The target was a DUF4145 domain-containing protein from an unclassified Mesorhizobium.

Target sequence: MDYSYTPRDFLYVPHDVWRTYEDACKILPVSPAGSAVISRRCLEDLLLSLGHTQRSLAKQIRSATKTDRPGGMAGTYTAYADMIRCIGNLAAHPFMTSNGLRSFEVEYEDAHWCLEMIEELFDFFYEKPEAFETRTMELQGRLMRLHRP

Starting minibinder: MSVRERLINLLLRVVRPFLEEAFGDDAEEAAPEAREGLSRAVDRGFPAIKAIVQDDDGNLYITLGNGDPDDDRVFVIKIAARRR

Computed backbone of the complex, before any changes:
Amino acid sequence: MDYSYTPRDFLYVPHDVWRTYEDACKILPVSPAGSAVISRRCLEDLLLSLGHTQRSLAKQIRSATKTDRPGGMAGTYTAYADMIRCIGNLAAHPFMTSNGLRSFEVEYEDAHWCLEMIEELFDFFYEKPEAFETRTMELQGRLMRLHRP
Amino acid sequence: MSVRERLINLLLRVVRPFLEEAFGDDAEEAAPEAREGLSRAVDRGFPAIKAIVQDDDGNLYITLGNGDPDDDRVFVIKIAARRR
Repeated sequence: MDYSYTPRDFLYVPHDVWRTYEDACKILPVSPAGSAVISRRCLEDLLLSLGHTQRSLAKQIRSATKTDRPGGMAGTYTAYADMIRCIGNLAAHPFMTSNGLRSFEVEYEDAHWCLEMIEELFDFFYEKPEAFETRTMELQGRLMRLHRP
Repeated sequence: MSVRERLINLLLRVVRPFLEEAFGDDAEEAAPEAREGLSRAVDRGFPAIKAIVQDDDGNLYITLGNGDPDDDRVFVIKIAARRR
């Protein structure tokens, strides 16, 4: 997909959050594992930008799940966040086995999926609500101008 | 396919080589038990595999975490029951 290598433009996502997403997009073809790790960091940055300041990503996700919109989420979006966390953890941390530490090799498709889920979260939290509010204010302004004596 | 099902499938992808190493030709018979254990862990918020270890009796222990280093879940796949 084109945005697997080229980040999508977003109008309302905080720039530092978007920059982390951009980094994950850029590294994806070179290191899917690296991209997945950065995607987990991007999710942390996103949840921080929404006021979820817990010490761990798992607790940030729980906080967002318990919060009413606009800063909260539920259902599919909580599942997206948990999936990004899981893939990012697999990419970052070897696990103990009988034969010592082993790493799971995160594939391109896994890491690409993290980015797709991040884009959905960006749309959910920032793009769609902000675009709707902006259009509403523009419509109200045009209606006021039409009704002015 | 739901995101929950995809997550469980991903975790089973991690575990499957260890089922094959532990159980050989019987790995496919162990896979449903592994999937059930992973499903329970995911539903309780423990999706992060931290260890996959076989004991001296051939039982396979899978440890999963939730991001808190003091809070893990462990389940076991018993080799004797699966190899018979």

Every structure and every effect on binding described here was computed, not measured.

The first trial evaluated p.Leu11Phe in the binder's first helix, where leucine only grazed target Cys86. The result was a looser predicted binder than the starting design. Phenylalanine made the same marginal contact, so the contacts did not explain the loss.

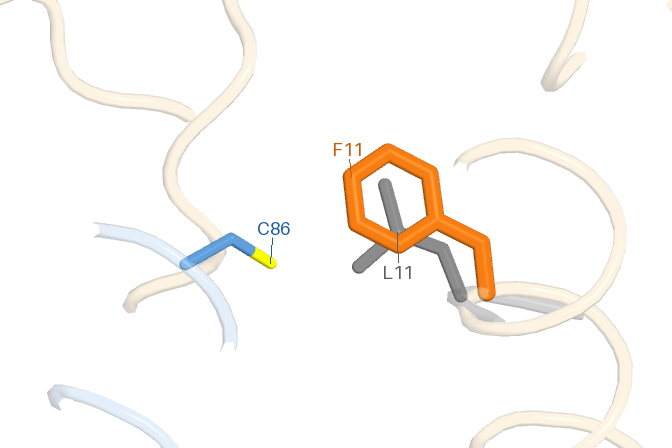
p.Leu11Phe near target Cys86, with the old side chain gray, the new one orange and target residues blue. Each close-up shows one of several predicted models, with close polar atoms joined by dashes; the text counts only contacts that most of the models share.

Trial 2 made p.Ala48Glu on the binder's first strand, where alanine had no steady contact with the target. In the model it seemed to help binding, and this became the working design. Glutamate formed a salt bridge with target Arg85 and a hydrogen bond to target Asn89, probably paying off because it reached polar partners that a methyl group could not.

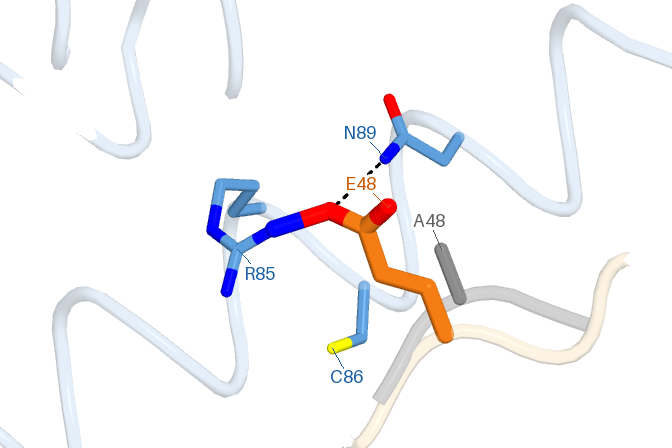
p.Ala48Glu with target Arg85, Cys86 and Asn89.

Trial 3 combined p.Leu10Gly + p.Val14Ile + p.Phe18Ser along the first helix. These residues had covered a largely hydrophobic stretch of the target, including Ile87, Leu90, Phe95 and Phe104. Predicted binding declined sharply. Ile14 kept valine's partners and Ser18 hydrogen-bonded to target Arg102, but Gly10 hardly reached the surface. Losing leucine's packing was a plausible cause, particularly as glycine also destabilizes helices.

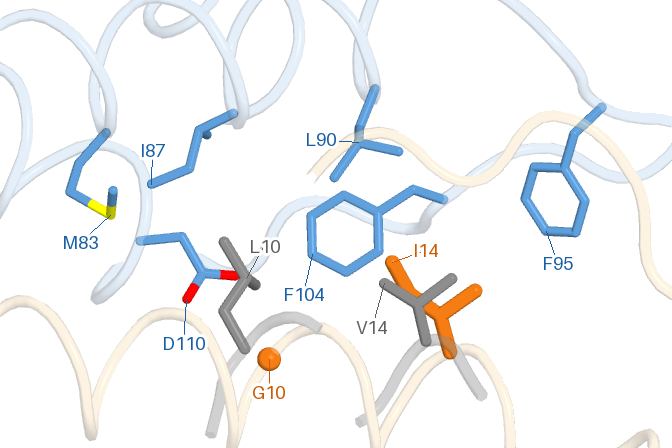
p.Val14Ile and p.Leu10Gly with target Ile87, Leu90, Phe95 and Phe104.

Trial 4 tried p.Leu10Gly + p.Val14Tyr + p.Ile52Leu. Leu10 and Val14 shared target Leu90 and Phe104, while Ile52, on the strand, lay against target Phe95. The binder showed a large loss in predicted affinity. The model could not place it with confidence, leaving no new contacts to interpret.

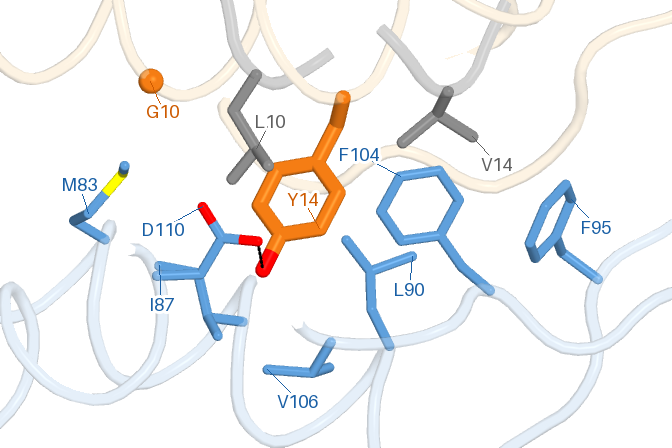
p.Val14Tyr and p.Leu10Gly with target Leu90, Phe95 and Phe104.

Under evaluation in trial 5 was p.Arg13Ala + p.Glu21Pro + p.Glu48Gln. All three originals formed salt bridges with the target: Arg13 with Glu107 and Asp110, Glu21 with Arg102, and Glu48 with Arg85. The variant was predicted to bind more loosely than the working design. Those bridges vanished, although Gln48 still rested on target Asn89. Lost charge pairing was the likely reason, and proline may also have strained the helix.

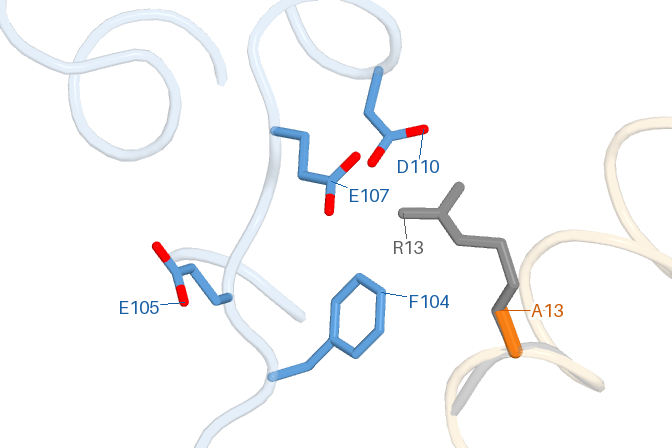
p.Arg13Ala with target Phe104, Glu107 and Asp110.

Trial 6 made p.Leu7Ile + p.Glu48Ala + p.Ile52Val, where the old residues touched target Met83 and Cys86, Arg85 and Asn89, and Phe95 and Met96, respectively. The set seemed to hurt modelled binding. Val52 preserved its contacts, Ile7 lost Cys86, and Ala48 gave up the salt bridge and hydrogen bond. That reversal of trial 2 probably accounted for some of the loss.

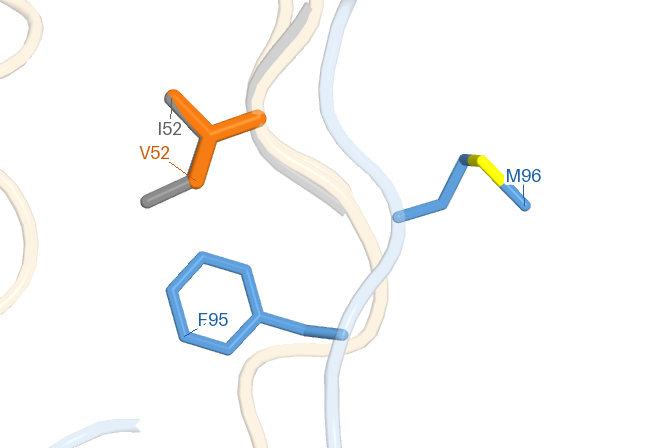
p.Ile52Val with target Phe95 and Met96.

Trial 7 brought p.Arg13Glu + p.Glu21Lys + p.Gly67Leu, reversing the charges of two salt-bridging helix residues and enlarging a loop glycine that skimmed target Ala58 and Arg85. With these introduced, predicted binding fell steeply. Leu67 settled against target Arg85 and Asn89, but positions 13 and 21 lost their bridges. Each now carried the same charge as its former partners, which probably added repulsion.

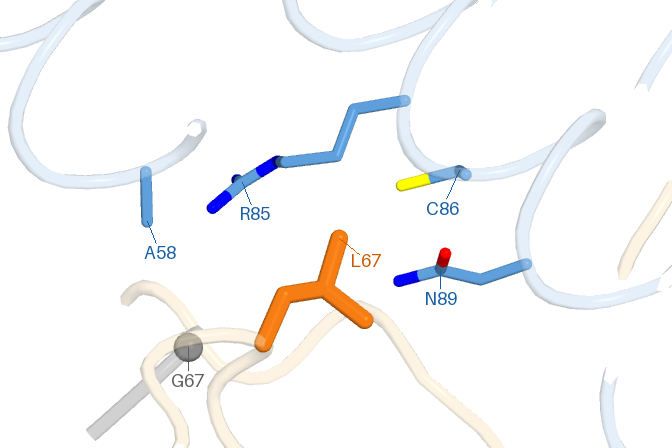
p.Gly67Leu with target Ala58, Arg85 and Asn89.

Trial 8 tested p.Arg13Asn + p.Glu48Trp + p.Lys50Leu. Arg13 and Glu48 held their salt bridges, and Lys50 hydrogen-bonded backbone to backbone with target Met96. Afterward, computed affinity was far below that of the working design. Leu50 retained the backbone bond, Asn13 lost steady contact, and Trp48 lay across target Arg85, Cys86 and Asn89. Added bulk apparently did not compensate for the missing charges.

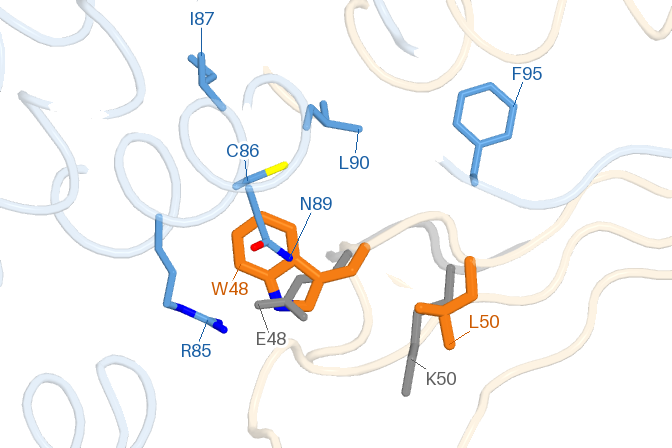
p.Glu48Trp and p.Lys50Leu with target Arg85, Cys86, Asn89 and Phe95.

Trial 9 evaluated p.Phe18Asp + p.Pro32Ala + p.Ile49Leu. Phe18 rested on target Phe95, Thr97 and Arg102, Ile49 also met Phe95, and Pro32, in the second helix, had no steady partner. The result was a tighter predicted binder and the new working design. Asp18 took over the salt bridge to Arg102 from binder Glu21, while Leu49 kept Phe95 and added a backbone hydrogen bond to target Asn89. Ala32 remained out of contact, and binder Arg13 lost its bridge to target Glu107. An acid may have suited Arg102 better than a ring did, but no substitution was isolated.

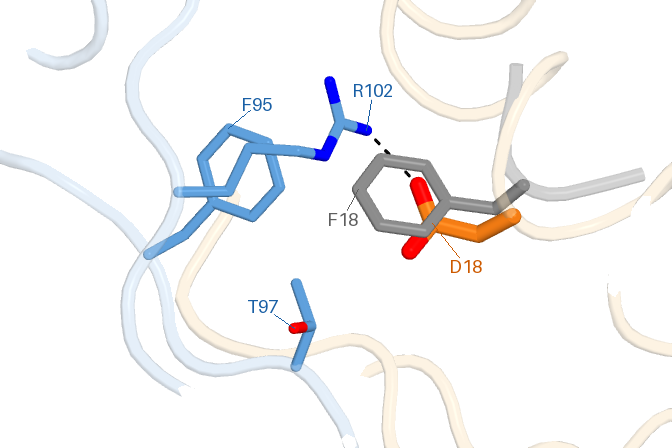
p.Phe18Asp with target Phe95, Thr97 and Arg102.

Trial 10 made p.Glu36Ala at a second-helix position with no steady target contact. It seemed not to matter for predicted binding and was not kept. Alanine found no partner either, as would be expected away from the interface.

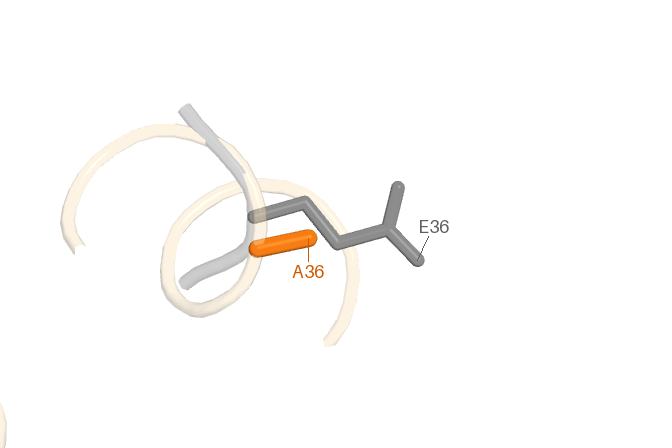
p.Glu36Ala, with no target residue close enough to draw.

Trial 11 combined p.Val3Pro + p.Asp25Glu + p.Val53Leu. Val3, at the start of the first helix, touched target Ala79, Tyr80, Met83 and Met117. The loop residue Asp25 had no steady partner, and Val53 lay on target Met96 and Thr97. Modelled binding declined. Glu25 stayed out of contact and Leu53 kept valine's partners, but Pro3 held only Tyr80, and binder Leu49 lost its bond to target Asn89. Thinner packing around the helix tip may have contributed.

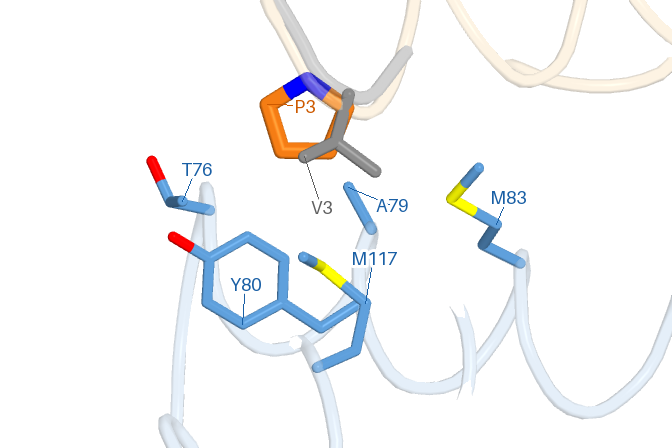
p.Val3Pro with target Ala79, Tyr80, Met83 and Met117.

Trial 12 tried p.Val3Pro + p.Leu7Phe + p.Val53Leu, pairing the same two valine replacements with a change to Leu7, which contacted target Asp82, Met83 and Cys86. The binder gained predicted affinity, and all three substitutions entered the working design. Phe7 kept Met83 and Cys86 and reached target Ile87 and Trp113, while binder Arg6 gained a salt bridge to target Glu116. Comparison with trial 11 pointed to the ring filling a hydrophobic site more fully, though the trials also differed at position 25.

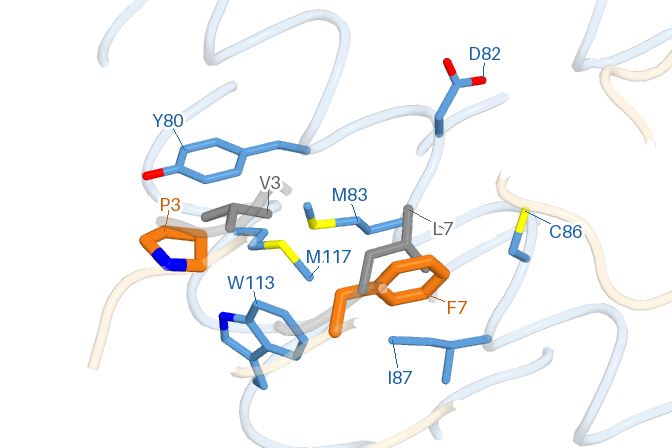
p.Leu7Phe and p.Val3Pro with target Tyr80, Met83, Cys86, Ile87 and Trp113.

Next, trial 13 evaluated p.Arg6Lys + p.Ala51Arg + p.Asn66Val. Arg6 lay on target Trp113 and paired with Glu116, while Ala51 brushed target Met96 and the loop residue Asn66 brushed target Ala58, Arg62 and Arg85. The variant was predicted to bind about as tightly as the working design, which stayed in place. Lys6 kept Trp113 but lost the bridge, Arg51 leaned on Met96, and Val66 made a backbone hydrogen bond to Arg85. Small gains and losses may have cancelled.

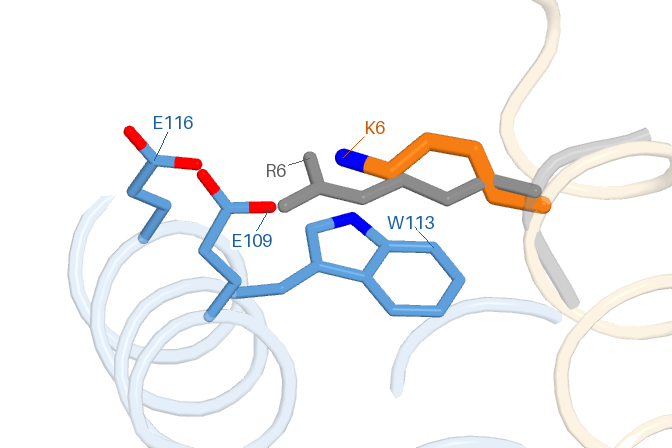
p.Arg6Lys with target Glu109, Trp113 and Glu116.

Trial 14 made p.Arg6Met + p.Ala51Phe + p.Ile52Tyr. Besides the same Arg6 and Ala51, this replaced Ile52, which contacted target Phe95 and bonded to the backbones of target Met96 and Ser98. The set seemed to hurt predicted binding badly. Both new rings found packing and the strand's backbone bonds survived, but Met6 could not pair with target Glu116. Binder Val14 and Glu48 also lost hydrogen bonds, hinting that the rings had shifted the fit.

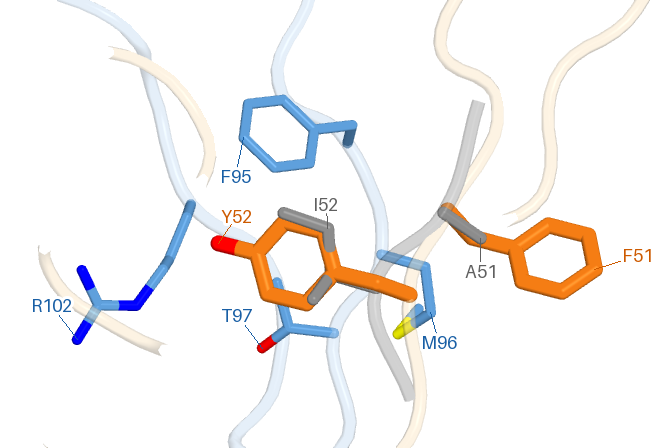
p.Ile52Tyr and p.Ala51Phe with target Phe95, Met96 and Thr97.

Trial 15 introduced p.Leu10Gln + p.Val15His + p.Gln54Glu. Leu10 sat against target Ile87, Phe104 and Asp110, Val15 grazed target Arg102, and Gln54 made a backbone hydrogen bond to target Ser98. Computed binding dropped heavily. No reliable arrangement of the complex emerged, so blaming a polar amide at the largely hydrophobic site of position 10 remained an inference.

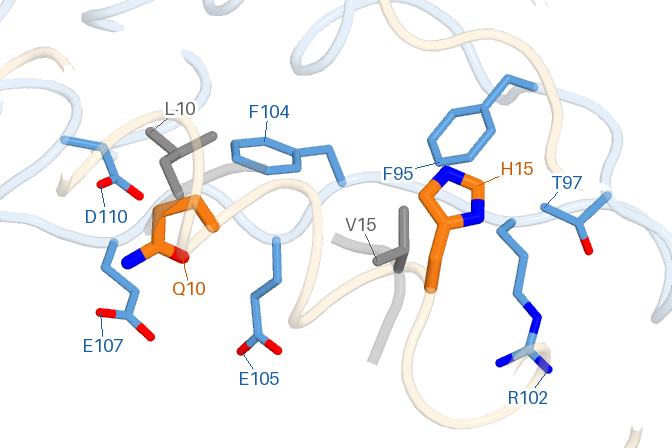
p.Leu10Gln and p.Val15His with target Arg102, Phe104 and Asp110.

Trial 16 tested p.Asn66Gln alone, in the loop that lightly touched target Ala58, Arg62 and Arg85. Predicted affinity was on a par with the working design, and the substitution was not carried forward. Gln66 made a backbone hydrogen bond to Arg85, as valine had, suggesting that this peripheral bond added little.

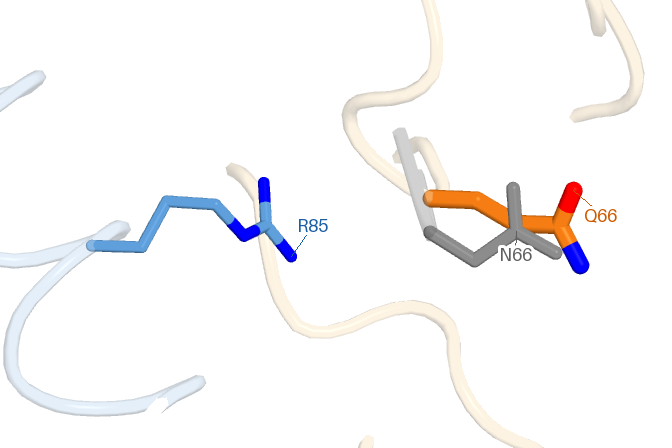
p.Asn66Gln with target Arg85.

Trial 17 evaluated p.Leu10Asn + p.Arg13Asn + p.Asn66Tyr. Leu10 and Arg13 both met target Phe104 and Asp110, Arg13 also bridged to target Glu107, and Asn66 sat at the rim. This gave a much looser predicted binder. Neither new asparagine held a steady contact, and Tyr66 only skimmed the target. The short, neutral side chains probably replaced neither leucine's packing nor arginine's charge.

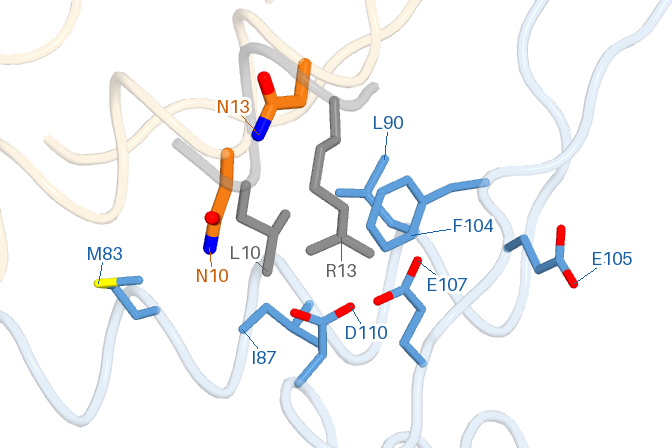
p.Leu10Asn and p.Arg13Asn with target Ile87, Phe104, Glu107 and Asp110.

Trial 18 made p.Pro3Ile + p.Val14Met + p.Leu49Val. Pro3 touched target Tyr80, Val14 contacted target Leu90, Phe95 and Phe104, and Leu49 shared Phe95. The combination appeared very damaging to modelled binding. Ile3 added target Trp113 and Met14 kept valine's partners, while Val49 barely reached Phe95. A poorer fit around that ring was possible, but the contacts hardly explained so large a loss.

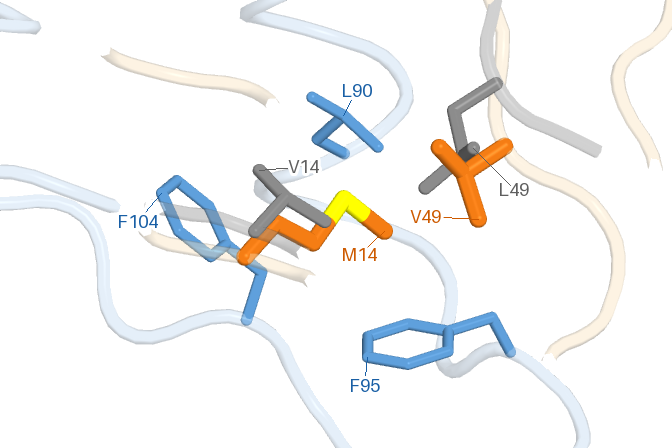
p.Val14Met and p.Leu49Val with target Leu90, Phe95 and Phe104.

Trial 19 combined p.Arg6Met + p.Leu53Asn + p.Gly67Trp. Arg6 engaged target Trp113 and Glu116, Leu53 lay on target Thr97, and Gly67 skimmed target Ala58 and Arg85. With these in the working design, predicted binding declined greatly. Met6 lacked the salt bridge, Asn53 barely met Thr97, and Trp67 pressed on target Ala58 and Arg62. Lost charge, thinner packing or bulk in the loop could each have contributed.

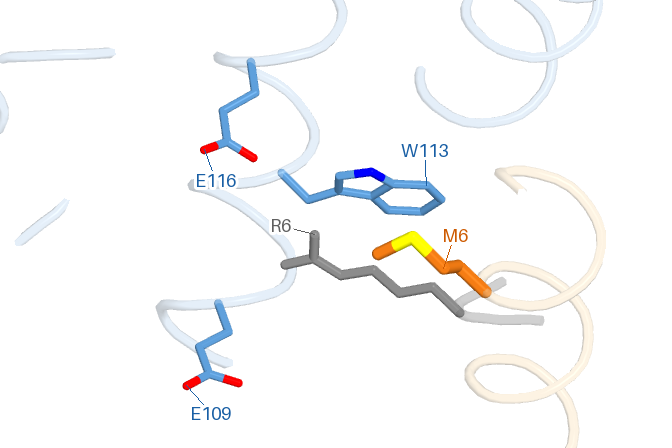
p.Arg6Met with target Glu109, Trp113 and Glu116.

The best design overall came from trial 12 and carried p.Val3Pro + p.Leu7Phe + p.Phe18Asp + p.Pro32Ala + p.Ala48Glu + p.Ile49Leu + p.Val53Leu. It was predicted to bind far better than the start, with a confidently modelled interface.

Final sequence: MSPRERFINLLLRVVRPDLEEAFGDDAEEAAAEAREGLSRAVDRGFPELKAILQDDDGNLYITLGNGDPDDDRVFVIKIAARRR

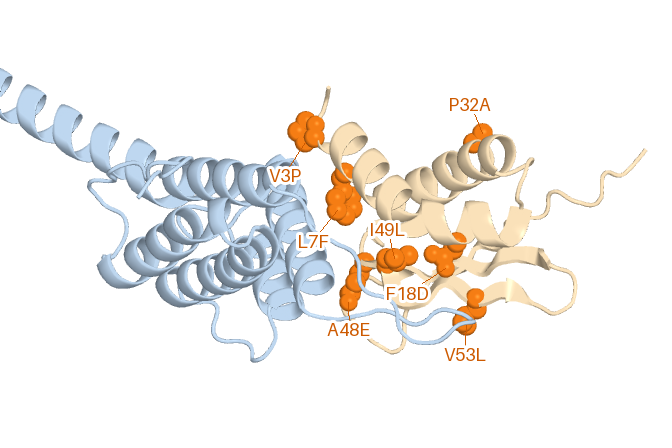
The final complex, with the target pale blue, the binder pale orange and side chains that differ from the start as orange spheres.

For this target, the predictions favored a hydrophobic helix face bordered by matching charges. Binder Phe7 lay against target Met83, Cys86, Ile87 and Trp113, Leu10 against target Ile87 and Phe104, and the compact Val14 against target Leu90, Phe95 and Phe104. Around them, the model favored positive side chains at binder positions 6 and 13, facing target Glu116 and the Glu107/Asp110 pair, and acids at positions 18 and 48, facing target Arg102 and Arg85. On the strand, aliphatic residues at 49, 52 and 53 covered target Phe95 and Thr97, alongside backbone bonds to target Met96 and Ser98.

The predictions argued against glycine or polar residues at position 10, removing the charge at 6, 13 or 48, and larger side chains at 14 or 67, although most of these were seen only in combination. Of the retained substitutions, only p.Ala48Glu was shown to improve predicted binding on its own.